Minibinder mutations against a Pseudovibrio GNAT acetyltransferase domain-containing protein

The target is an acetyltransferase (GNAT) domain-containing protein from Pseudovibrio, and the sequence used may be one domain of it.

Target sequence: MVVPIFRVAKVDDVSALLALEAHYMAELEPKNFERWRAAKATHRKRIEMMLIRTFVAEMADEIVGYCYWGLHKEKAHIFNMYVHADFRRYGLAKCLLERTEEDILKKGFSLWTFCPLSTQPAKVFIEQLGYQLQRDDGEHMHMVKERAG

Starting minibinder, 89 residues: LSKRDDEFDKQYQKILSALVKMFEKIEKDFKKNGKDDKDDEKEAMKEFRKERDEFLDKNNVSDDIKTKIRQFFKENLFDFDDDDFDDDD

Every structure and every binding outcome below is computed by a model, not measured in a lab.

The first mutant is D36L + K74E, and its predicted affinity is far lower than the starting design's. The binder's D36 sits in the loop between helices 1 and 2, where it forms a salt bridge with the target's K107. K74, on helix 3, has only a marginal contact with the target's H72. With both mutations in place, the model cannot settle on how the binder docks. Leucine carries no charge to pair with K107, which probably hurts, but K74E changes at the same time and its share is unknown. The starting design remains the baseline.

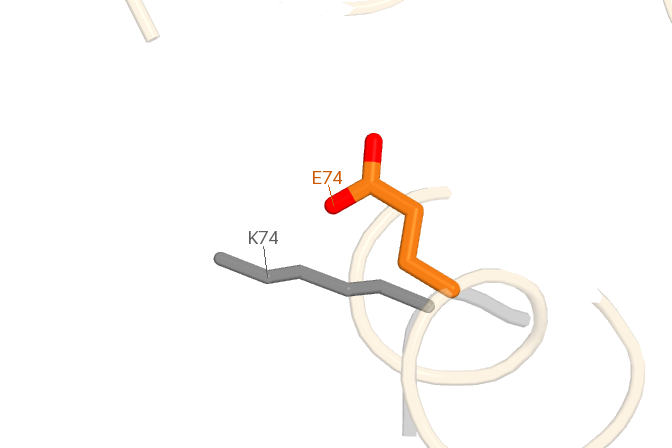
Close-up of K74E laid onto the earlier design's pose, with the old side chain in gray, the new one in orange and target residues in blue, though none is close enough to be drawn. The close-ups each come from a single predicted structure, whose polar contacts are dashed; only those that persist from model to model count as bonds in the text.

Next comes F80H, a single mutation in the loop after helix 3. Predicted affinity is again far lower. In the baseline, F80 only grazes the target's E74, so little direct contact is at stake, yet the mutant has no reliable docked position. The contacts do not explain so large a drop. The baseline is unchanged.

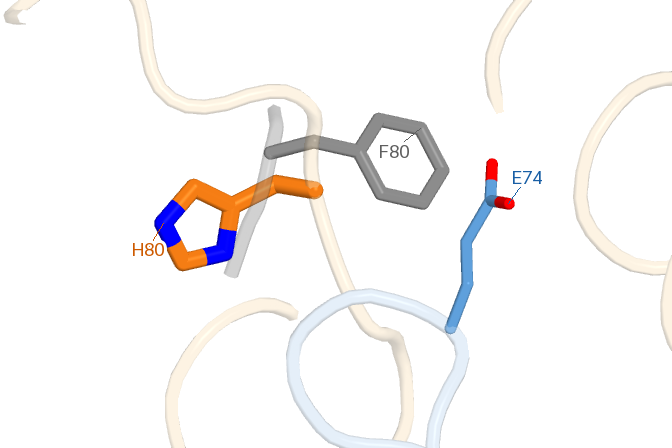
Close-up of F80H, with the target's E74 drawn.

The mutant N76Y + L77Y alters two neighbors on helix 3, and its predicted affinity is far lower. In the baseline, N76 hydrogen-bonds to the target's R46 and lies against it, while L77 sits against the target's M49 and M50. Neither tyrosine can be assigned contacts, because the predicted docking is no longer dependable. Two bulky aromatic rings may be too much for the space these side chains occupy, though the pair doesn't show which one matters more. The starting design stays the baseline.

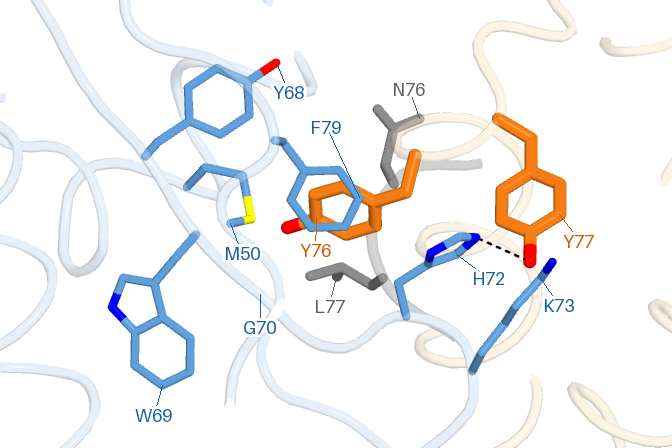
Close-up of N76Y and L77Y, with the target's M50, Y68, W69, G70, H72, K73 and F79 drawn.

Y12W + D79T pairs a mutation near the start of helix 1 with one in the loop after helix 3. This mutant also has far lower predicted affinity. Y12 rests on the target's T42, and D79 touches the target's K73; after the change, neither contact can be placed with any certainty. Threonine lacks the negative charge that suits a lysine neighbor, which may contribute, but the tryptophan could be equally responsible. Neither mutation is kept.

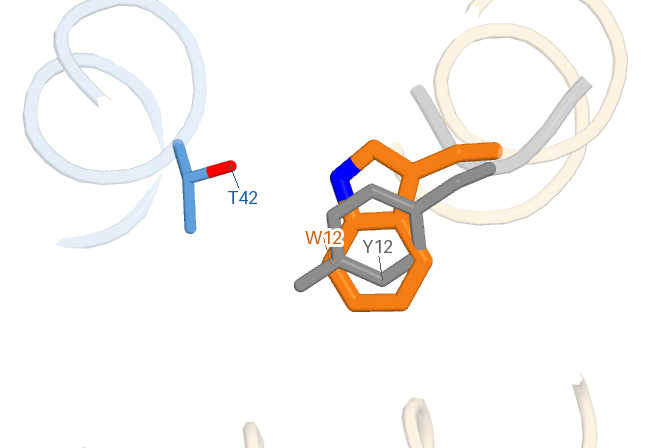
Close-up of Y12W laid onto the earlier design's pose, with the target's T42 drawn.

F23Q is a single mutation on helix 1, and it makes predicted affinity far lower. F23 packs against the target's M49 in the baseline, whereas the mutant gives no trustworthy picture of the interface. The likely reason is polarity: glutamine is a poor replacement for an aromatic ring beside a nonpolar methionine. F23 stays in the baseline.

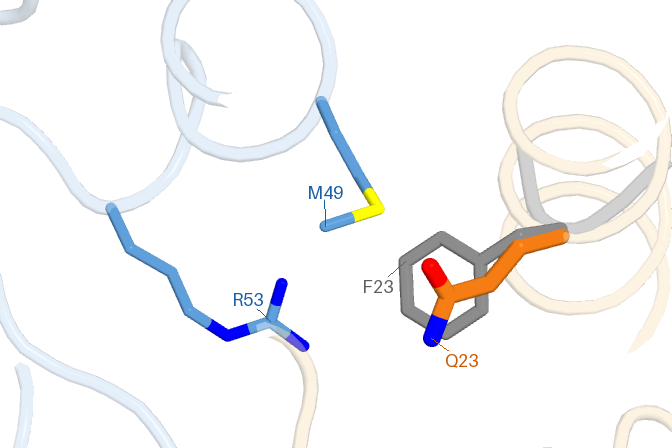
Close-up of F23Q laid onto the earlier design's pose, with the target's M49 and R53 drawn.

With D37G, in the loop between helices 1 and 2, predicted affinity is higher than the baseline's. D37 makes only a slight contact with the target's K107, and so does the glycine. The one listed gain is elsewhere, where the binder's F78 now packs on the target's M50. That is a thin basis for an explanation, so the cause stays open. D37G is carried forward as part of the new baseline.

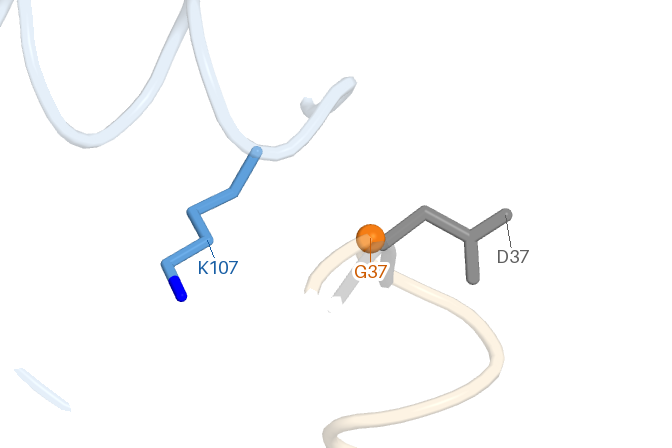
Close-up of D37G, with the target's K107 drawn.

K42I, on helix 2, is added to that design, and predicted affinity is higher again. K42 lies against the target's E74, and I42 still does. Around it, the binder's K46 gains a salt bridge with E74 and M45 gains packing on the target's L71, while F78 loses its contact with M50. Isoleucine cannot pair with E74's charge, but K46 now does, which may be why giving up the lysine at 42 costs nothing. The baseline now carries D37G and K42I.

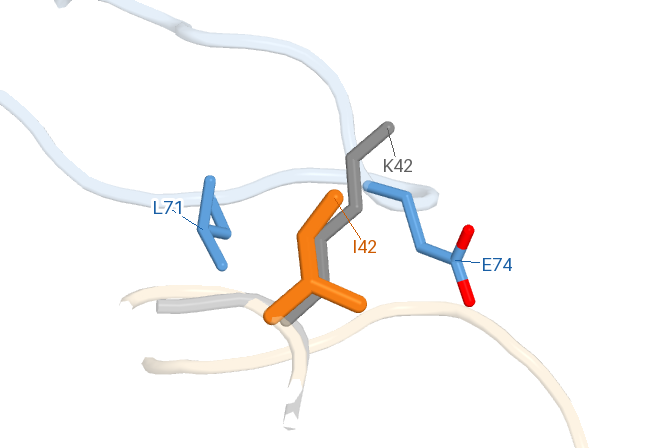
Close-up of K42I, with the target's L71 and E74 drawn.

The mutant S17W + K46W puts a tryptophan on helix 1 and another on helix 2. Its predicted affinity is far lower. S17 has a faint contact with the target's K45, and K46 holds the salt bridge with the target's E74. Once both are tryptophan, the model has no firm view of where the binder sits. Losing the positive charge opposite E74 is a plausible part of the problem, but the bulk added at 17 cannot be ruled out. The baseline does not change.

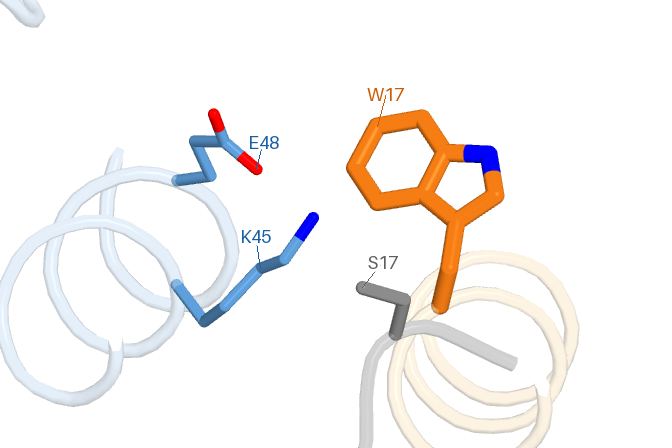
Close-up of S17W, with the target's K45 and E48 drawn.

K28L, toward the end of helix 1, leaves predicted affinity about the same. Neither the lysine nor the leucine keeps any steady contact with the target. That fits the flat result, since a side chain away from the interface has little direct say in binding. The mutation is not carried forward.

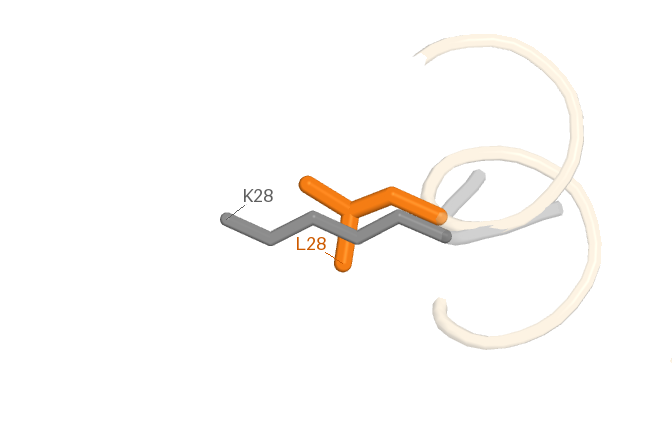
Close-up of K28L, with no target residue close enough to be drawn.

L16M + E75D combines a helix 1 mutation with one on helix 3, and predicted affinity is lower. Residue 16 packs on the target's K45 as leucine and as methionine alike. E75 barely meets the target's F79, and the shorter aspartate loses even that. Meanwhile, I42 gains packing on the target's L71, and D79 gains a backbone-to-backbone hydrogen bond with the target's K73. On contacts alone this mutant looks no poorer, so the drop is unexplained. L16 and E75 stay.

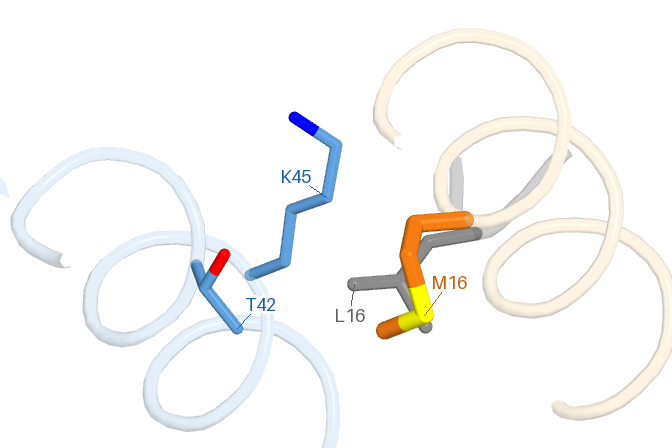
Close-up of L16M, with the target's T42 and K45 drawn.

D79I changes the loop after helix 3 on its own, and predicted affinity is lower. In the current baseline D79 packs on the target's H72, while I79 has no steady contact with the target. Nearby loop residues partly fill in: F78 reaches the target's F79, and F80 reaches H72 and K73. Isoleucine is nonpolar and may suit this polar, lysine-containing edge less well than aspartate. The baseline keeps D79.

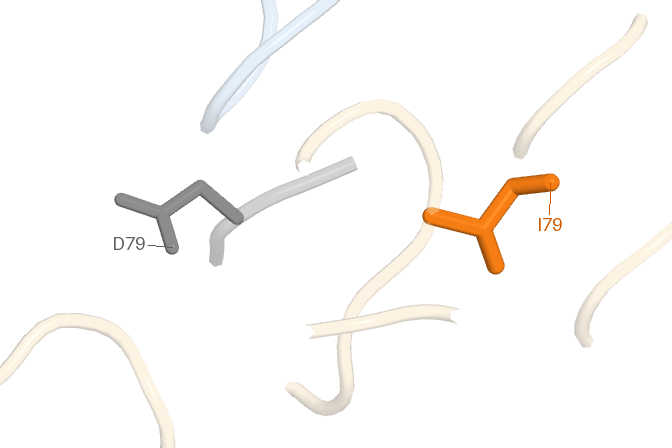
Close-up of D79I, with the old binder laid onto the new pose and no target residue close enough to be drawn.

In E41M + D81A, the first mutation is on helix 2 and the second in the C-terminal loop. Predicted affinity is higher. E41 forms salt bridges with the target's R53 and K107. M41 gives those up and instead packs on R53, W69, G70, L71 and F109. D81 has no steady contact before or after the change, and the backbone of D36 gains a hydrogen bond to K107. Methionine's nonpolar side chain probably suits W69, L71 and F109 well enough to offset the lost charge pairing, although D81A is not tested separately. Both mutations join the baseline.

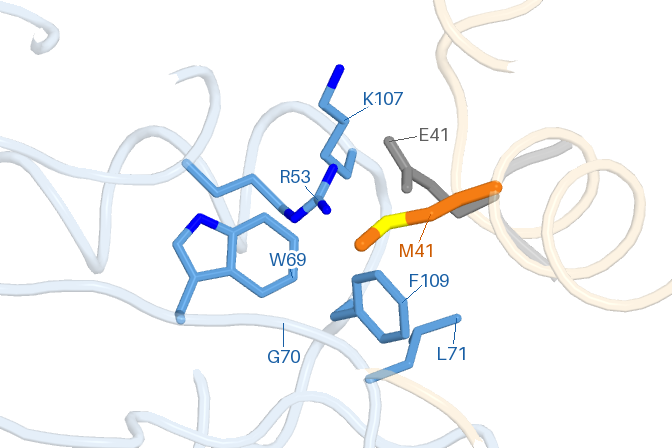
Close-up of E41M, with the target's R53, W69, G70, L71, K107 and F109 drawn.

L16R + N76E places a charge on helix 1 and another on helix 3, and predicted affinity is far lower. L16 packs on the target's T42 and K45, and N76 packs on the target's R46. The mutant yields no docking that can be relied on. Arginine at 16 would bring positive charge up to K45, a likely source of repulsion. Glutamate near R46 looks reasonable by charge, so its effect is unclear. The baseline stands.

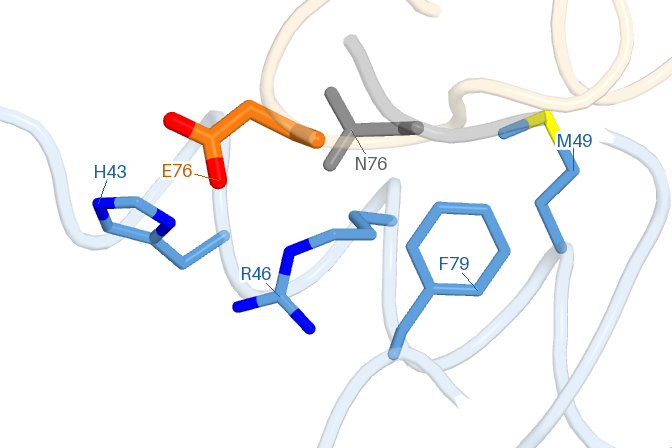
Close-up of N76E laid onto the earlier design's pose, with the target's H43, R46, M49 and F79 drawn.

E27L is a single mutation on helix 1, and it brings predicted affinity down. E27 forms a salt bridge with the target's R53; L27 has only light contact with I52 and R53. V20 picks up packing on the target's K45 while S17 loses its own. Leucine has no charge to offer R53, which probably accounts for the loss. E27 is kept.

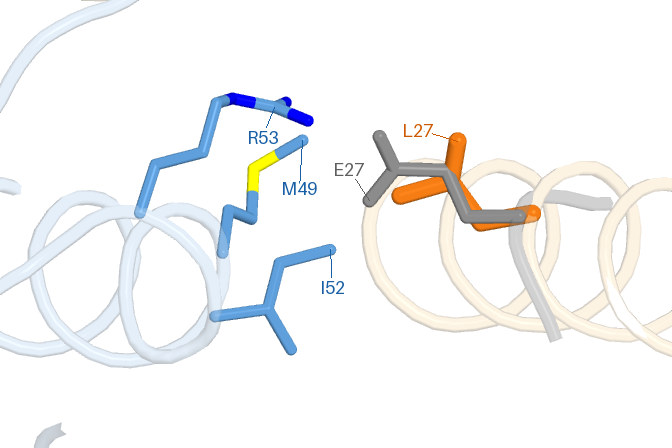
Close-up of E27L, with the target's M49, I52 and R53 drawn.

E24I + F80H joins a helix 1 mutation to the same loop mutation tried earlier on the starting design. Here predicted affinity is higher. E24 barely meets the target's E48 and M49, whereas I24 packs on M49. F80 has no steady contact in this baseline, and H80 packs on and hydrogen-bonds to the target's H140. A nonpolar side chain beside M49 is a sensible match, but the pair doesn't reveal how the gain divides. Both mutations enter the baseline.

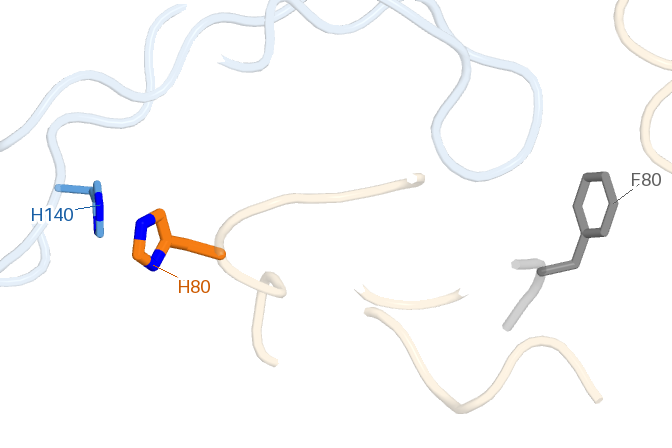
Close-up of F80H, with the old binder laid onto the new pose and the target's H140 drawn.

M41V + F72P affects helix 2 and helix 3, and predicted affinity is far lower. M41 packs on the target's R53, W69, L71 and K107, but V41 keeps only L71. F72 packs on T42, R46 and M49, and P72 holds none of them. The whole binder also shifts, and S17, I24 and F73 lose their packing on the target. Proline tends to disrupt helices, so F72P is a likely contributor, though valine's shorter reach may matter too. Neither mutation is adopted.

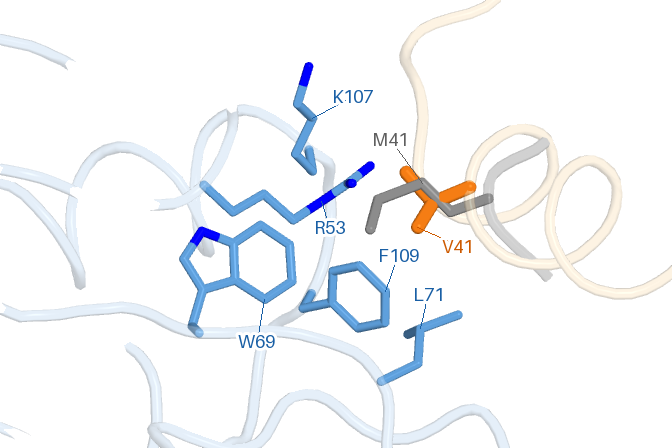
Close-up of M41V, with the target's R53, W69, L71, K107 and F109 drawn.

The best design overall is therefore the one carrying E24I, D37G, E41M, K42I, F80H and D81A. Its predicted affinity is far higher than the starting design's, and the model is confident about its interface.

Final design: LSKRDDEFDKQYQKILSALVKMFIKIEKDFKKNGKDGKDDMIEAMKEFRKERDEFLDKNNVSDDIKTKIRQFFKENLFDHADDDFDDDD

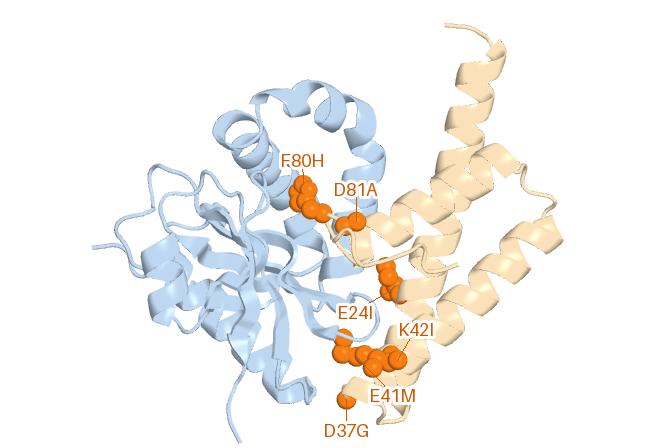
The whole final complex, with the target in pale blue, the binder in pale orange and the side chains that differ from the start shown as orange spheres.

For this target, the predictions favor a nonpolar binder surface around M49, supplied by V20, F23, I24, F72 and F73. F23Q is the cleanest evidence, since it is tested alone; the support for I24 and F72 comes from paired mutations. L16 belongs with this group, packing on T42 and K45, and a positive charge there looks risky. On helix 2, a long, flexible nonpolar side chain at 41 appears to suit the W69 and L71 area, with the caveat that both tests of that position included a second mutation.

Around this core, the predictions favor matching the target's charges. E27 opposite R53 is worth keeping, as its single mutation shows. D36 opposite K107 and K46 opposite E74 look valuable too, but their evidence comes from pairs. Position 42 tolerates isoleucine while K46 serves E74. Keeping D79 is also favored, and N76 beside R46 does poorly in both pairs that alter it.

The loops call for more caution. Glycine at 37 is favored without a clear reason, and histidine at 80 fares badly on the starting design but does well later alongside E24I, so its value seems to depend on the rest of the binder. What to avoid is clearer: polar replacements facing M49, loss of charge opposite R53, and, more tentatively, proline within helix 3 or added bulk at 17, 76 and 77.